Client: The target is the glyoxalase-like domain-containing protein from Pseudonocardia sulfidoxydans.

Target sequence: MGFGVQITVDAHDPGKLAEFWALALGYVVQPPPPGFDDWPTFLVSIGIPQDQHDRASALVDPDGAGPRLFFQKVPEDKTAKNRVHLDVNVGAGSDDRQAAARAHQATLEAAGATLLRVVDEPGGWCLVMQDPEGNEFCLQ

Starting minibinder: QLSEEIADIIIFILSSVWYQVQQGASPEELKEWFERQMKKYGLEKKLSPETLKRLLSAFDRFIEVVRANQ

In silico complex, binder last:
Amino acid sequence: MGFGVQITVDAHDPGKLAEFWALALGYVVQPPPPGFDDWPTFLVSIGIPQDQHDRASALVDPDGAGPRLFFQKVPEDKTAKNRVHLDVNVGAGSDDRQAAARAHQATLEAAGATLLRVVDEPGGWCLVMQDPEGNEFCLQ
Amino acid sequence: QLSEEIADIIIFILSSVWYQVQQGASPEELKEWFERQMKKYGLEKKLSPETLKRLLSAFDRFIEVVRANQ
């Protein structure tokens, strides 16, 4: 059995970036513990002031298979392209993988993504995208 | 009053414990992980007694959820 992996994403706006990636991956915002209607209510109950609640967010795969994503607020701007990026396998199980990727591209562009280029090479086809904070990723 | 750094650490720890509960972690695995984080960040020394009590109580409630689902 391999080791588990969590992905941590540095962000200027963790909540908004997490919403984007929930849409991109088909993930959900991690639900709060039982007995609490939302995360702010839980965090207040343990002494975390409301002005600290926007500094993190987390996503989970509703099917339990993929890694958790944790988003954390940082002051630093991105100054170069990412050395690690995510490949989103949109076309898995589709009869037409490129059409599935293009439909998802349109959905993500409406949510603030940008298409950088189409790669169509012997090694494969993908859409190189940027998320709303400029992090590169691929749809394939 | 908690600093941003300490609040970020507490949020990270508790959301991660809750995630591990949902992933089926045992009480022993949860306690071992939680204790490692408390030591790593020195939280026993950094937190007020009130905040520490609240943090420990939240962790204990997560353990109770695991036991209730057995």

Consultant: Every structure and binding outcome here is computed, not measured.

Client: What's the binding verdict on the binder mutations E4V, Q22M and R54L?

Consultant: Favorable: stronger predicted binding. V4 gives up a salt bridge with target R55 but still touches it, M22 settles against target P31, and L54 replaces a charged side chain beside target I46. Better nonpolar matching may explain the gain, though no mutation is isolated. All three enter the working design.

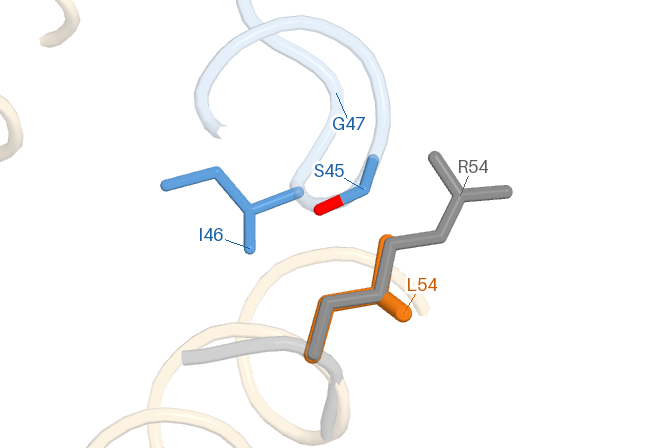
R54L beside target S45, I46 and G47, with the old side chain gray, the new one orange and target residues blue. Dashes in these pictures mark polar contacts in a single prediction; only those that persist from model to model count as bonds in the text.

Client: Should W18Q go into the affinity-maturation round?

Consultant: Not on its own; it is predicted to undermine binding. W18 lies along the target's P32, P33 and P34 and hydrogen-bonds to the P31 backbone. Q18 bonds to the P32 backbone and touches target W39 instead, while binder S16 loses its hydrogen bond to target R68. Uncovering the prolines probably costs something here, so W18 stays.

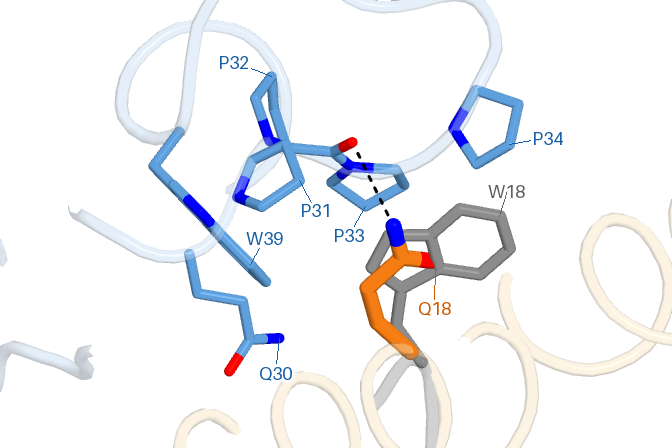
W18Q with target Q30 through P34 and W39.

Client: Does the variant with L2Y, S16T, L54A and A58Q bind better or worse than the working design?

Consultant: Neither; the prediction is about the same. Y2 reaches the target's G47 and I48 and hydrogen-bonds to its I46 backbone, and T16 keeps the bond to target R68. A54 lets go of I46 while Q58 picks it up. Gains and losses may cancel, and none of these is kept.

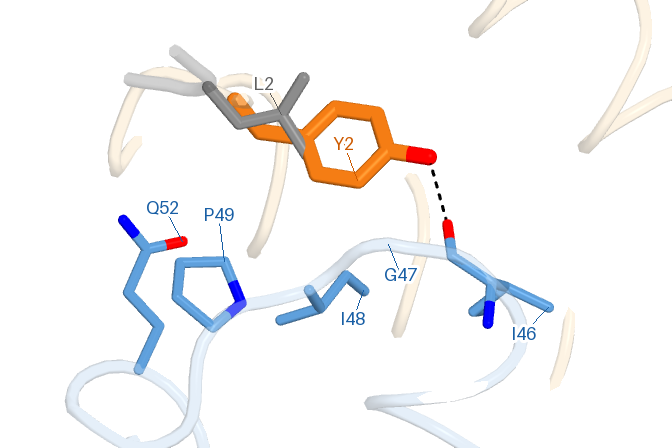
L2Y with target I46 through P49 and Q52.

Client: Do A7V, F12Q, L14F and Q23E push affinity up or down?

Consultant: Sharply down, in the prediction. V7 adds contact with target Q52, F14 adds target I46, Q12 still meets target F70, and E23 has no lasting partner. Elsewhere, binder S15 leaves target W39 and S16 loses its bond to target R68. These shifts don't single out a cause, and the set is dropped.

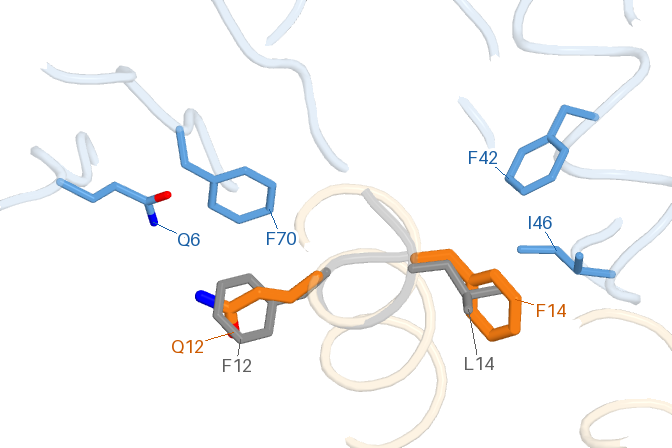
L14F and F12Q with target Q6, F42, I46 and F70.

Client: Label the next step, V4K, S15T and R61Q, as gain, loss or neutral.

Consultant: A large predicted loss. K4 only grazes target R55, where valine sat snugly, plausibly because both are positive. T15 keeps serine's hydrogen bonds to target Q30 and R68, and Q61 meets target F36, but binder M22 slips off target P31. The working design stands.

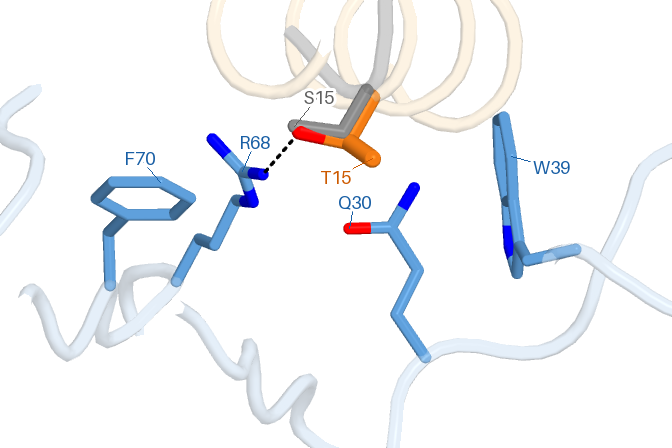
S15T with target Q30, W39, R68 and F70.

Client: Do F12L, L14I and R61Q make this a weaker binder?

Consultant: Not weaker, just equivalent in the model. L12 still rests on target F70, I14 touches both F42 and I46 of the target, and Q61 makes no stable contact. These positions appear to tolerate such substitutions, but none is adopted.

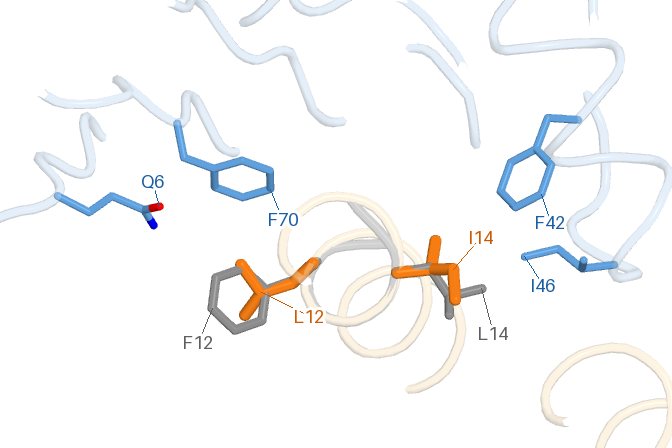
L14I and F12L with target Q6, F42, I46 and F70.

Client: What's the verdict on V4Q, F12Y, Y19I and L54K?

Consultant: Unfavorable: much weaker predicted binding. The variant has no reliable placement, so its contacts can't be read. It removes the Y19 ring from target V60 and R68 and puts a charge where L54 met target I46. Either could hurt, and we keep none of the set.

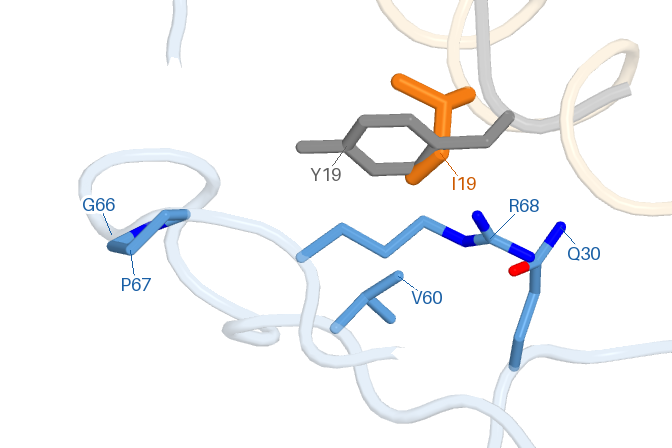
Y19I with target Q30, V60, G66, P67 and R68.

Client: Should A7S go into the next round?

Consultant: Yes; it is predicted to boost binding. Like alanine, S7 fits against target I48, but it also hydrogen-bonds to target Q52. That residue now also bonds to the binder's L2 backbone and touches V4. A small hydroxyl seems to secure this end of the first helix, and A7S joins the working design.

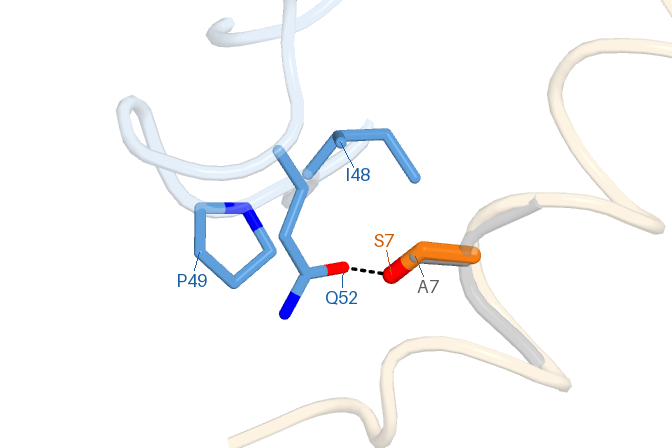
A7S with target I48, P49 and Q52.

Client: I'm considering ordering Q1V, S7W, D8T and S16Y together. Better or worse?

Consultant: Far worse; predicted binding drops steeply. W7 spreads over target I48, P49 and Q52, but the hydrogen bonds to Q52 vanish. T8 forfeits the salt bridge with target R55, Y16 touches target R68 without bonding, and V1 leaves target P49. Added bulk apparently fails to replace these polar links, so the set is discarded.

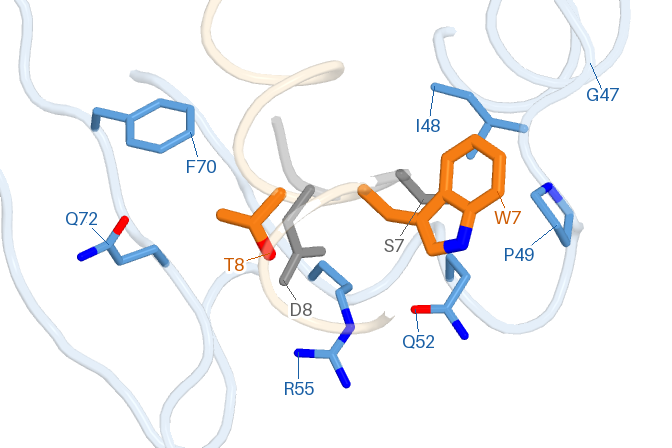
S7W and D8T with target G47, I48, P49, Q52, R55, F70 and Q72.

Client: Does L2V move affinity up or down?

Consultant: Down, by the prediction. The backbone bond to target Q52 survives, but binder I11 loses contact with target I48. The shorter, branched valine may subtly reseat the helix, though that is an inference. L2 stays.

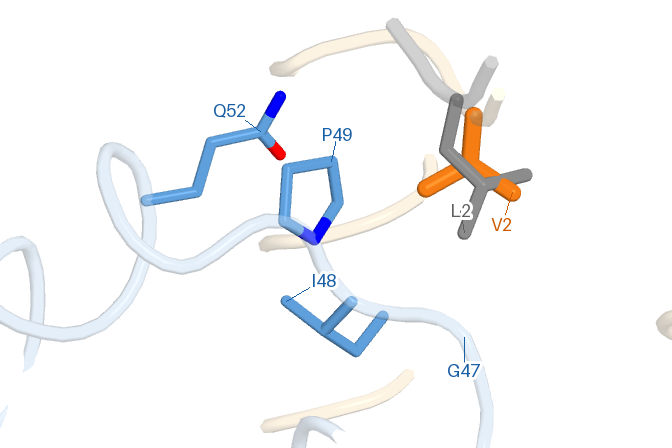
L2V with target G47, I48, P49 and Q52.

Client: Gain, loss or neutral for Q1H, F12Y and L54K?

Consultant: A large computed loss. H1 leaves target P49. Y12 and K54 still reach target F70 and I46 respectively, but binder L14 loses I46. A charge may suit that greasy spot poorly, although F12Y accompanies L54K in both steps that test it, so their effects can't be separated. Nothing carries forward.

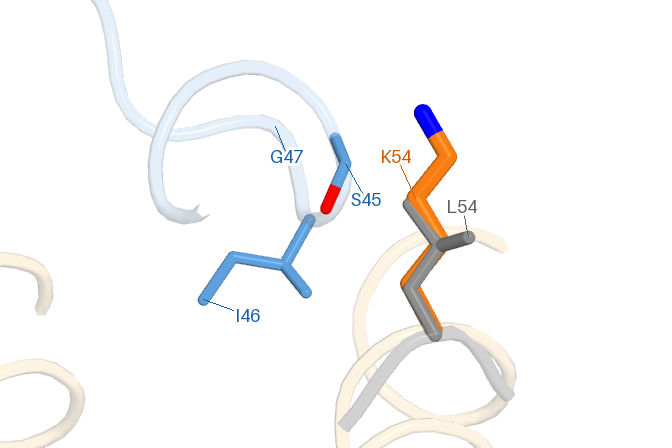
L54K with target S45, I46 and G47.

Client: Would L2R, S7T, L54F and A58G weaken the binder?

Consultant: Yes, it is predicted to be much weaker, with no trustworthy bound arrangement. The mutations disturb both the residues bonding to target Q52 and those near target I46, and glycine can destabilize a helix. The cause remains open, and the working design is unchanged.

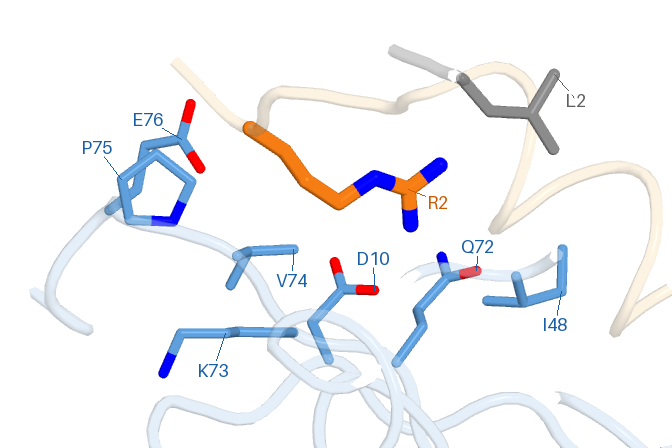
L2R, with the variant laid onto the earlier design's pose, alongside target D10, I48 and Q72 through E76.

Client: What's the binding verdict on V4K, S15T, F59H and F62L?

Consultant: Unfavorable: weaker predicted binding. K4 places its positive charge close to target R55, and L62 keeps target P33 but loses F42. T15 preserves serine's contacts, and H59 stays off the target. Repulsion and lost aromatic contact are plausible causes, but S15T accompanies V4K again and can't be cleared. We leave these out.

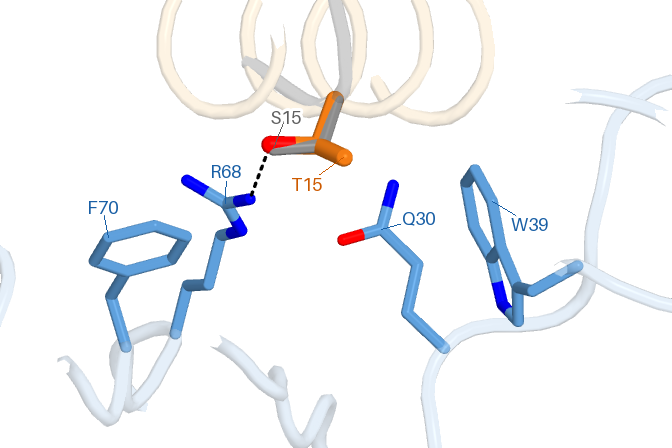
S15T with target Q30, W39, R68 and F70.

Client: Should F12K, L14F, W18Q and F59H go forward together?

Consultant: Yes; they are predicted to boost binding. K12 lies against target F70, presumably through its hydrocarbon stem, and F14 covers target F42 and I46. Q18 trades tryptophan's proline contacts for a bond to the target's P32 backbone and contact with W39. H59 still has no partner, and S16 loses its bond to target R68. Meanwhile binder M22, L55 and A58 gain target V60, I46 and F42 respectively.

W18Q fares worse alone, and L14F and F59H appear in losing sets, so context seems to matter and no single mutation earns the credit. All four enter the working design.

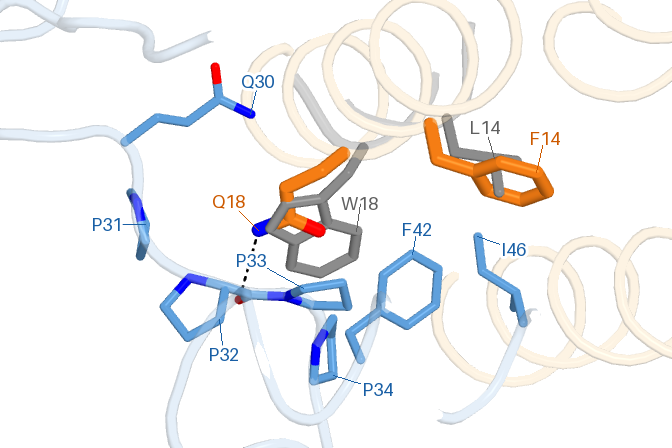
W18Q and L14F with target Q30 through P34, F42 and I46.

Client: If I order S3N, I10T, S16W and A58M, is that better or worse?

Consultant: Far worse in the prediction. T10 offers target I48 less nonpolar surface, and M58 shifts from target F42 to I46, which binder L55 loses. N3 and W16 merely brush the target. Poorer nonpolar fit may be responsible, and the set is rejected.

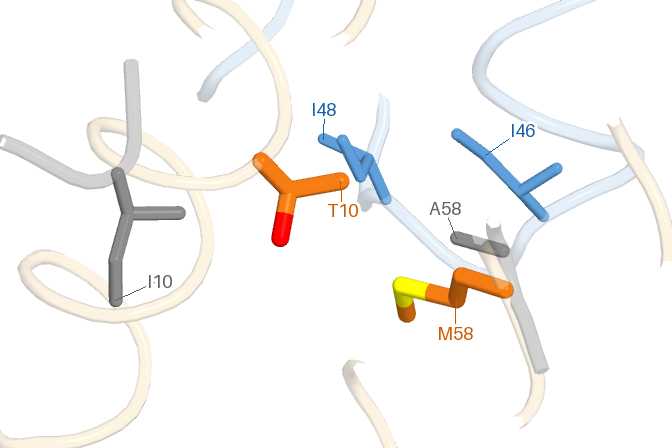
A58M and I10T with target I46 and I48, the old binder laid onto the new pose.

Client: Do S16D, E35S and Q37E push affinity up or down?

Consultant: Down, as modelled. D16 forms a salt bridge with target R68, which serine hardly reaches now, while positions 35 and 37 in the binder's second helix stay away from the target. The contacts don't explain the drop, and we keep the working design.

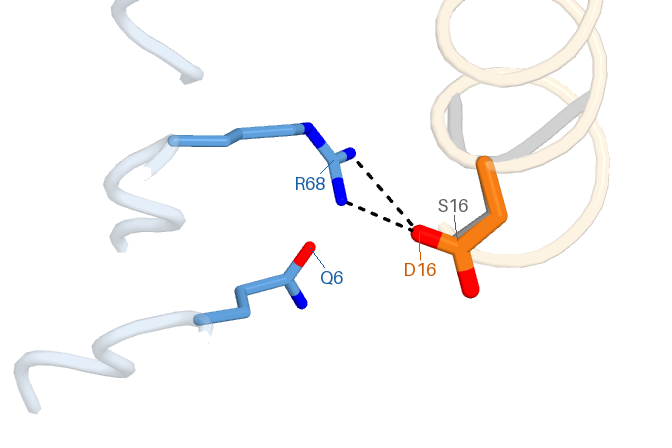
S16D with target Q6 and R68.

Client: Is Q1N a gain, a loss or neutral?

Consultant: Neutral, by prediction. The shorter N1 loses glutamine's contact with target P49, which suggests that contact contributes little. Q1 stays.

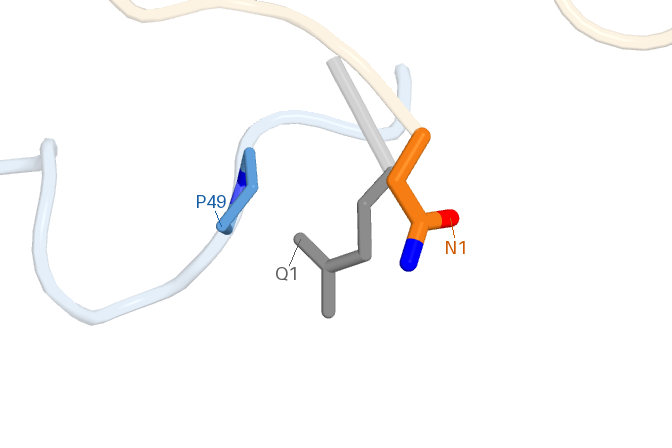
Q1N with target P49.

Client: Which design is best overall?

Consultant: The one carrying E4V, A7S, F12K, L14F, W18Q, Q22M, R54L and F59H. It is predicted to bind far better than the start, with a confidently modelled interface.

Final sequence: QLSVEISDIIIKIFSSVQYQVMQGASPEELKEWFERQMKKYGLEKKLSPETLKLLLSAHDRFIEVVRANQ

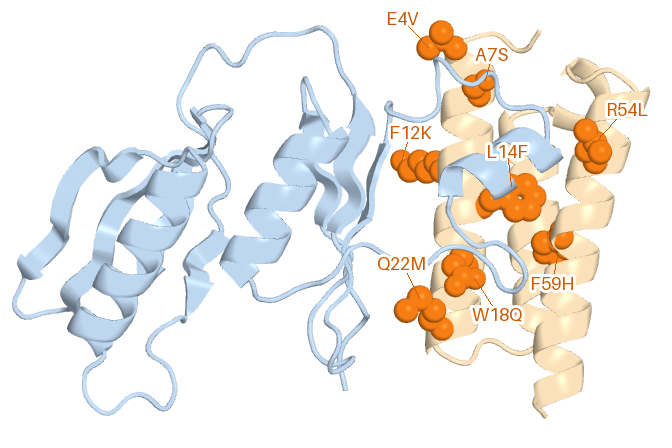
The whole final complex, with the target pale blue, the binder pale orange and side chains that differ from the start as orange spheres.

Client: So what does this target want from a binder?

Consultant: The predictions favor nonpolar cover for the target's F42, I46 and I48, supplied by binder I10, I11, F14, L54, L55, F62 and a small A58. They also favor polar anchors: S7 and the L2 backbone to target Q52, D8 to target R55, and S15 to target Q30 and R68. Y19 and M22 cover target V60, with M22 also on P31. Position 12 accepts phenylalanine, leucine or lysine against target F70, depending on its neighbors, and glutamine at 18 is favored only in combination.

Avoid valine at 2. More tentatively, because they occur only in mixed sets, avoid lysine at 4 or 54, bulky aromatics at 7 or 16, and giving up D8, Y19 or F62. An extra salt bridge or a larger side chain does not by itself ensure better predicted binding.